User: The target is a glyoxalase/bleomycin resistance protein/dioxygenase from Alphaproteobacteria: MPIQKLDHVNVRTTDLDTMIGFCERILGLKKGRRPGFDFPGAWMYAGDQAIVHLVGASEKLAEYRPDQQLEHYALSATGLADFLAHLRAEKVAYYCRVLPDFGIRQVNIFDPDGNHLHIDFPADEEADLSDYDGAS

The starting nanobody, numbered sequentially along its chain, is: QVQLVESGGGLVQAGGSLRLSCAASRSIAGFHRMGWYRQAPGKQRELVADILNDGDTGYADSVKGRFTIARDNAKNTAYLQMNSLKPEDTAVYYCNAIKITRGFIFLWGQGTQVTVSS

Co-folded model of the target and the binder:
């Protein structure tokens, strides 16, 4: 069988608690079971799959650059209008894209470490796609 | 301070064409995304089209095949070519740009009126 799916991303962070909080509060993931590694970390679950693996790092990490080789990762979800309302309530800045040929509306955000990600929603979900700068 | 100024709006008959321009007062080479929104009276502002710094484009279903977005970094300008215009395209069109530094910087133009008569 060929490759089935992207299984997970591995993300290093110098502030593990803040990144866990982002995954839980913003993305709705849950911290779950993890092998007994000798280094700090957390596995963040969507249902029964750990799709984001957080690893605590002691060294300062590079800042976001527009030309970085791994520029973003993406997740799939439903409930676009509710998610945008949630981002506004949490004061998380975002912008949207419409990609009808792929059946997608995208919501683009940055996590607390400055990593770029987007959440893809079905194109038939209606919502106000105006940008939000996080200020109001 | 970077300013965005829209031009090229006006009155046109259905089936006609217009080309909107969004001129920036500084270089747009570092802009991650430029886009066009529109707002008709009594309606929510909607995303019409966008273009990323790598040239990737996106369009709302209502305009796909009729509208084309482009950017010209040498002229610090983004364009929206609007063909086969319909009365439903009547709106104020706003240019938008996003620069990514340590967070998002959002820039908006003042808008240009497009009126499509039947």
């Amino acid at each position: 069988m060929p490759i089935q799916k992207l299984d997970h991303v591995n993300v290093r962070t110098t502030d593990l608690d803040t990144m866990i909080g982002f995954c839980e509060r913003i993305l709705g993931l849950k911290k779950g079971r993890r092998p007994g590694f000798d280094f700090p970390g957390a596995w963040m679950y969507a249902g029964d799959q750990a799709i984001v693996h957080l690893v605590g790092a002691s060294e300062k990490l590079a800042e976001y650059r527009p030309d970085q080789q791994l520029e973003h990762y993406a997740l799939s979800a439903t409930g676009l209008a509710d998610f945008l309302a949630h981002l506004r309530a949490e004061k998380v800045a975002y912008y949207c894209r419409v990609l009808p040929d792929f059946g997608i509306r995208q919501v683009n955000i940055f996590d607390p470490d400055g990593n770029h990600l987007h959440i893809d929603f079905p194109a038939d979900e209606e919502a106000d796609l105006s940008d939000y700068d996080g200020a109001s | 301070q970077v300013q965005l100024v829209e031009s090229g709006g006006g009155l046109v008959q259905a089936g006609g064409s217009l080309r909107l321009s969004c001129a920036a007062s500084r270089s747009i080479a570092g802009f991650h995304r430029m886009g066009w929104y529109r707002q008709a009276p009594g309606k929510q502002r909607e995303l019409v089209a966008d273009i990323l710094n790598d040239g990737d484009t996106g369009y709302a279903d209502s305009v796909k095949g009729r509208f084309t977005i482009a950017r010209d970094n040498a002229k610090n300008t983004a364009y929206l070519q609007m063909n086969s215009l319909k009365p439903e395209d009547t709106a104020v069109y706003y240019c938008n740009a996003i620069k990514i530094t340590r967070g998002f910087i959002f820039l908006w133009g003042q808008g240009t009126q497009v009126t499509v008569s039947s």

Reply: All structures and binding outcomes here are computed predictions rather than measurements.

User: The first trial changes binder Gly58 to Pro in CDR2, where the glycine grazes target Arg97, Val98 and Leu99. What happens?

Reply: The substitution is predicted to be deleterious, so the starting design remains the incumbent. No reliable binding arrangement emerges. Proline may restrict or crowd a spot that suits small, flexible glycine.

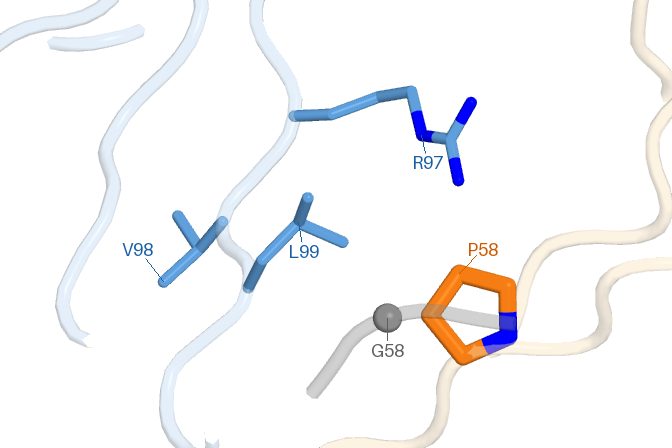
Gly58 to Pro near target Arg97, Val98 and Leu99, with the old residue gray, the new orange and the target blue. Dashes in these pictures mark polar contacts in a single prediction; the description keeps to bonds found in a majority of the models.

User: What about binder Asp56 to Ser? This CDR2 aspartate forms a salt bridge with target Arg97.

Reply: It is predicted to be neutral and is not kept. Serine hydrogen-bonds to that arginine through backbone and side chain, perhaps compensating for the lost charge pair.

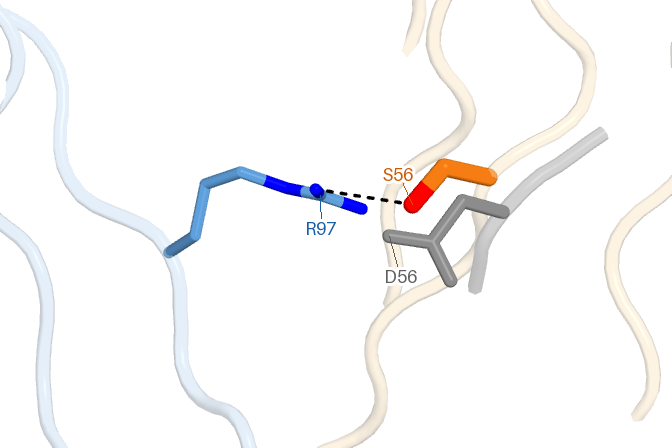
Asp56 to Ser beside target Arg97.

User: In CDR3, binder Ile98 rests against target Tyr95. How does Ile98 to Phe fare?

Reply: It is expected to hurt greatly, and isoleucine stays. The complex cannot be modelled with confidence; possibly the larger, flat ring fits poorly here.

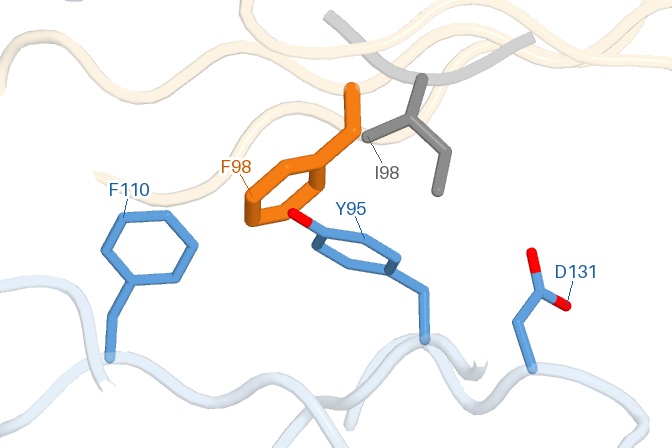
Ile98 to Phe with target Tyr95, Phe110 and Asp131.

User: Suppose CDR3 takes Ile100 to Val and Phe104 to Met. The isoleucine touches target Tyr64 and Phe110, and the phenylalanine touches target Ala93, Tyr95, Ile109 and Phe110.

Reply: The pair is predicted to be beneficial and becomes the incumbent. Those contacts persist, with valine adding target Gly114 and methionine adding target Tyr94, although hydrogen bonds to the target backbone at Cys96 and Val98 disappear. A smaller side chain and a more flexible one may settle better on this hydrophobic patch, but neither can be credited alone.

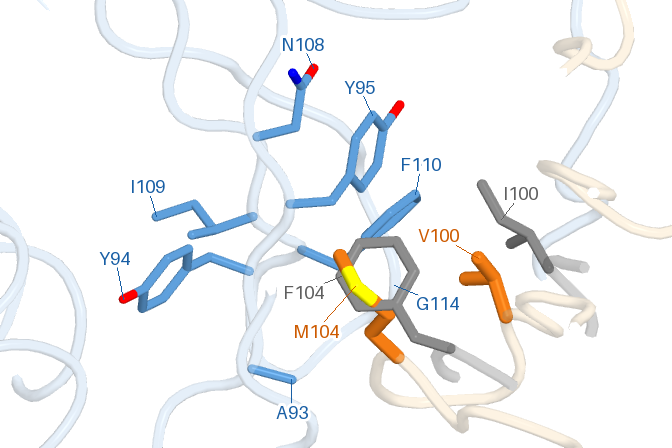
Ile100 to Val and Phe104 to Met with target Tyr94, Tyr95, Phe110 and Gly114.

User: What if binder Asp56 to Gly comes with Phe106 to Asn? The aspartate pairs with target Arg97, and the CDR3 phenylalanine lies against target Asp131, Tyr132 and Asp133.

Reply: Together they are predicted to be strongly deleterious and are dropped. No dependable complex results. Since serine is tolerated at position 56, losing the aromatic ring is a plausible cause, though glycine could also loosen CDR2.

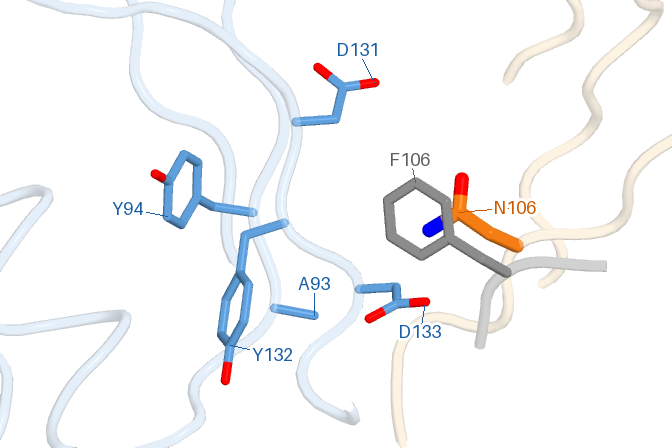
Phe106 to Asn near target Asp131, Tyr132 and Asp133.

User: And binder Tyr59 to Ser? This CDR2 tyrosine now has no consistent contact with the target.

Reply: Serine is expected to help and is carried forward. It only brushes target Val98 and Pro100, but binder Arg33 regains its hydrogen bond to target Cys96, and binder Phe106 reaches target Tyr94. Some contact with target Ile109 and Phe110 is lost. The benefit may come indirectly, from a shift in how the nanobody sits.

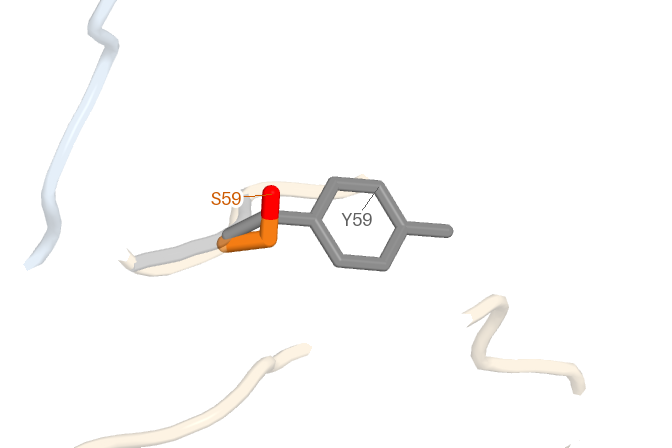
Tyr59 to Ser, with the old binder overlaid on the new pose and no target residue near enough to draw.

User: Next are binder Arg33 to Pro in CDR1 and Thr101 to Arg in CDR3. The arginine touches target Tyr95, bonds to the Cys96 backbone and pairs with Asp131; the threonine skims target Tyr64.

Reply: The combination is predicted to be neutral, so the incumbent stands. Proline keeps only the Tyr95 contact, and the new arginine grazes target Glu63. Binder His32 loses its hydrogen bonds while binder Ser59 gains a backbone bond to target Val98 and packing grows elsewhere, so gains may offset losses.

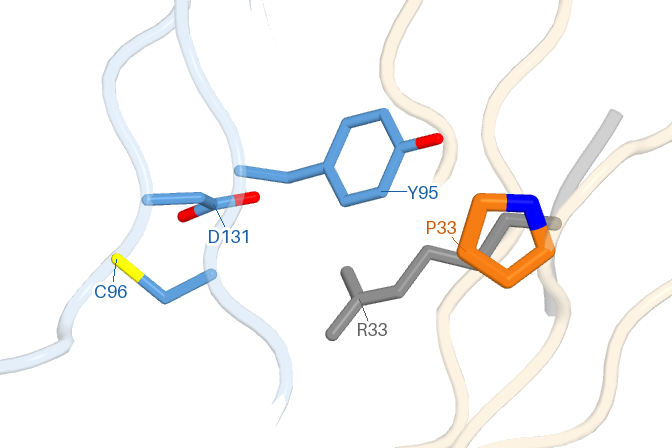
Arg33 to Pro with target Tyr95, Cys96 and Asp131.

User: How about Leu52 to Asn with Gly58 to Ser, both in CDR2? The leucine leans on target Arg97, and the glycine lightly meets Arg97 and Val98.

Reply: This trial is expected to hurt, and neither substitution stays. Both new residues only brush Arg97, and binder Arg33 and Tyr37 lose their bonds to target Asp131. Polar asparagine may cover the arginine's hydrocarbon stem poorly, though serine could share the blame.

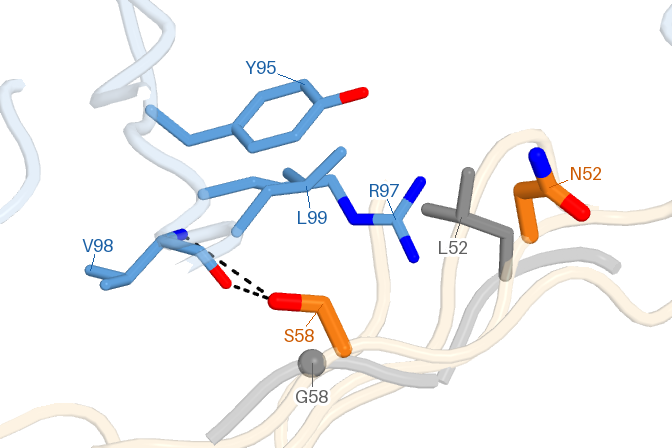
Leu52 to Asn and Gly58 to Ser near target Arg97 and Val98.

User: Consider binder Leu52 to Val with Asn53 to Tyr. The leucine contacts target Arg97, while the asparagine just reaches target Pro66.

Reply: Little change is expected, and the incumbent is retained. Valine holds the Arg97 contact. Tyrosine lies against target Pro66, Glu71 and His116 and hydrogen-bonds to Glu71 and His72. The contacts do not explain why this brings no gain.

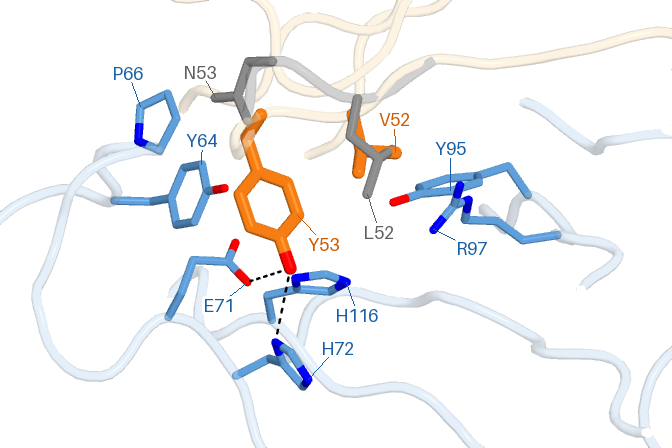
Leu52 to Val and Asn53 to Tyr with target Pro66, Glu71, His72, Arg97 and His116.

User: What of binder Ser59 to Gly plus Ile98 to Phe? The serine grazes target Val98 and Pro100, and the isoleucine sits on target Tyr95.

Reply: They are predicted to be highly deleterious and are discarded. Glycine makes no lasting contact. Phenylalanine touches target Tyr95 and Phe110, but binder Phe106 loses target Tyr94 and Tyr132. Given its earlier result alone, Phe98 is the likelier cause, perhaps by displacing that nearby ring.

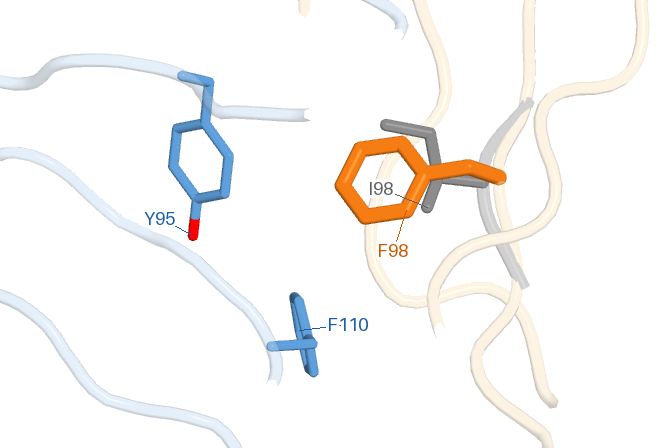
Ile98 to Phe with target Tyr95 and Phe110, the old binder overlaid on the new pose.

User: And binder Leu52 to Ala with Gly58 to Arg? The leucine still rests on target Arg97, which the glycine skims.

Reply: Expect these to hurt badly, leaving the incumbent in place. The prediction settles on no trustworthy arrangement. Alanine may remove useful packing, while arginine would bring bulk and positive charge beside the target's own arginine.

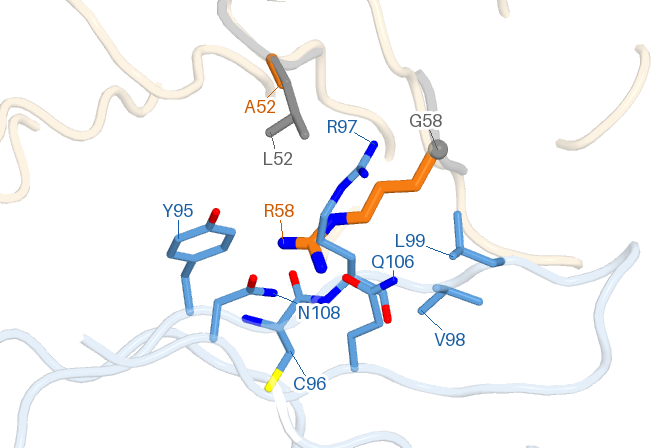
Leu52 to Ala and Gly58 to Arg, overlaid on the earlier design's pose, near target Arg97, Val98 and Leu99.

User: Take binder Leu52 to Ile with Thr101 to Arg. The leucine contacts target Arg97, and the threonine brushes target Tyr64.

Reply: This pair is predicted to be beneficial, and both join the incumbent. Isoleucine stays against Arg97, while the new arginine finds no steady partner. Binder Ser59 gains a backbone hydrogen bond with target Val98, though binder Arg33 and Tyr37 lose their bonds to target Asp131. Isoleucine's shape may seat CDR2 better along the target strand, but its effect is not isolated.

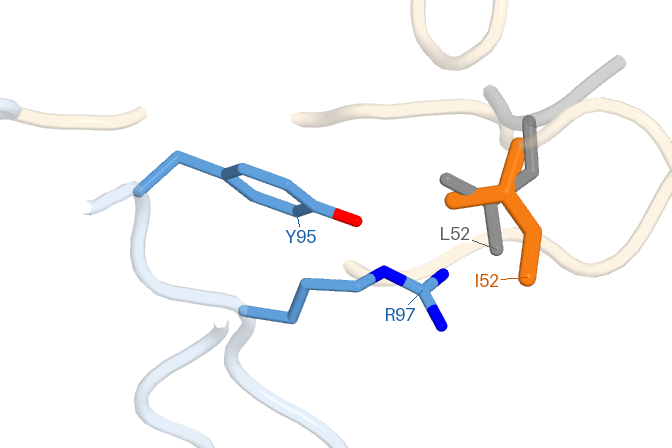
Leu52 to Ile beside target Tyr95 and Arg97.

User: What follows from binder His32 to Tyr and Met104 to Leu? The CDR1 histidine hydrogen-bonds to target Tyr64 and Tyr95; the methionine covers target Ala93, Tyr94, Tyr95 and Phe110.

Reply: They are expected to hurt considerably and are not adopted. Leucine keeps methionine's partners. Tyrosine touches target Pro66, Tyr95 and His116 but lacks histidine's hydrogen bonds. That loss may be responsible, or leucine's branched shape may fit less well.

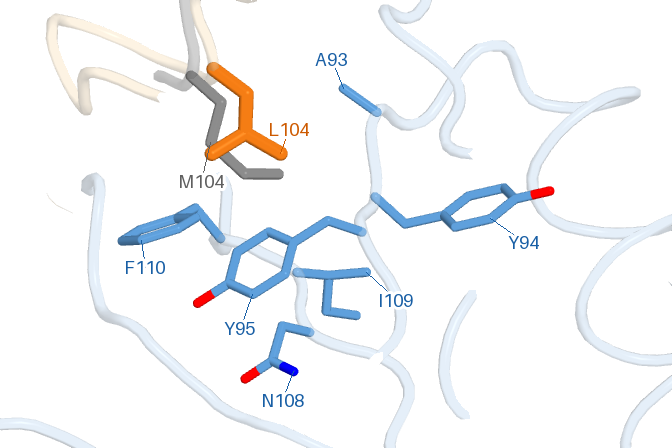
Met104 to Leu with target Ala93, Tyr94, Tyr95 and Phe110.

User: How do binder Ser59 to Arg and Met104 to Thr fare? The serine's backbone bonds to target Val98, and the methionine covers the same patch.

Reply: The result is predicted to be strongly deleterious, so both are rejected. Arginine has no stable contact, threonine retains only target Ala93 and Phe110, and binder Leu47 and Ile52 come off target Arg97. Threonine is probably too short and polar for the patch, and arginine may unseat CDR2.

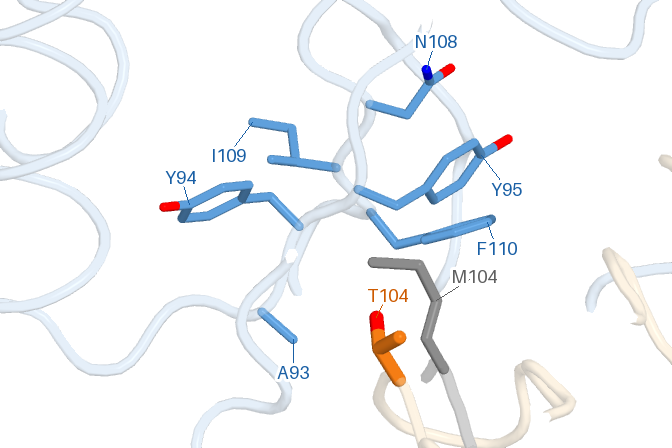
Met104 to Thr with target Ala93, Tyr94, Tyr95 and Phe110.

User: Suppose binder Gly58 to Ser accompanies Phe106 to Leu. The glycine grazes target Arg97 through Leu99, and the phenylalanine spans target Asp131 through Asp133.

Reply: These are expected to hurt greatly, and the incumbent holds. Serine hydrogen-bonds to target Arg97, but binder Asp56 loses its backbone bond there, and leucine misses target Tyr132. Both positions also change in other unfavorable trials, suggesting that the glycine and the ring may each matter.

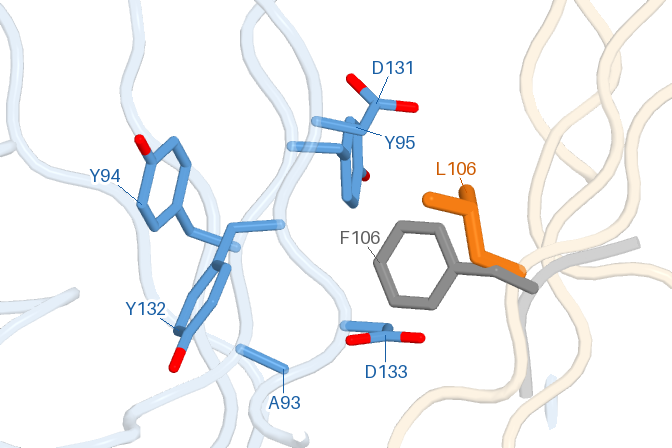
Phe106 to Leu near target Asp131, Tyr132 and Asp133.

User: What about binder Ile52 to Leu with Ile98 to Arg? These isoleucines touch target Arg97 and Tyr95, respectively.

Reply: The pair is predicted to be severely deleterious and is set aside. No convincing complex is modelled. Earlier incumbents carry Leu52, so the larger problem is probably a long, charged side chain at position 98.

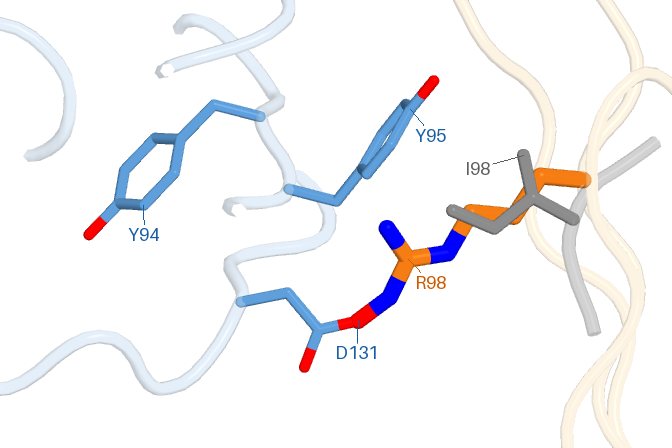
Ile98 to Arg near target Tyr94, Tyr95 and Asp131.

User: Which design is best overall?

Reply: It carries Leu52 to Ile, Tyr59 to Ser, Ile100 to Val, Thr101 to Arg and Phe104 to Met. Together these are predicted to be highly beneficial relative to the start, with moderate confidence in the interface. Its sequence is: QVQLVESGGGLVQAGGSLRLSCAASRSIAGFHRMGWYRQAPGKQRELVADIINDGDTGSADSVKGRFTIARDNAKNTAYLQMNSLKPEDTAVYYCNAIKVRRGMIFLWGQGTQVTVSS

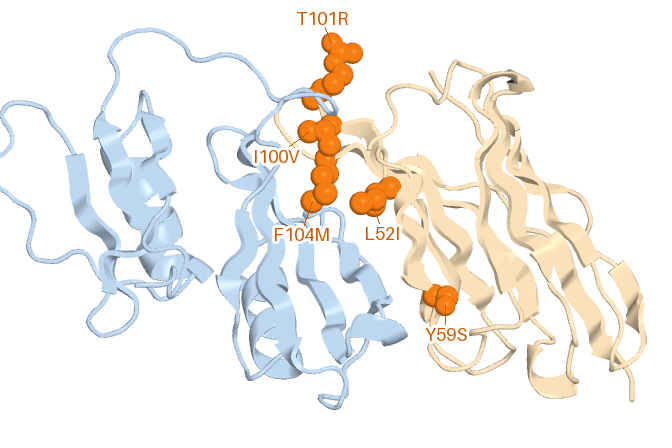
The final complex, with the target pale blue, the binder pale orange and the changed side chains as orange spheres.

User: What does this target want from a binder?

Reply: The predictions favor well-fitted hydrophobic CDR3 side chains around target Tyr95 and Phe110: compact Ile98 and Val100, and flexible Met104. They also favor aromatic binder Phe106 against target Asp131 through Asp133. In CDR1, His32 hydrogen-bonds to target Tyr64 and Tyr95, though one neutral variant does without those bonds.

Target Arg97 appears to suit a branched hydrophobic residue at binder position 52, with polar partners in binder Asp50 and either Asp56 or Ser56. Nearby, binder Gly58 and Ser59 are favored, the latter bonding to the target backbone at Val98. Binder Lys64 and Arg102 add salt bridges to target Asp101 and Glu63.

The predictions argue against aromatic or charged residues at binder position 98 and against replacing Gly58. Less certainly, because the substitutions come in pairs, they disfavor tiny or polar residues at 52, a short polar one at 104, and losing the ring at 106. Extra contacts alone do not ensure better predicted binding.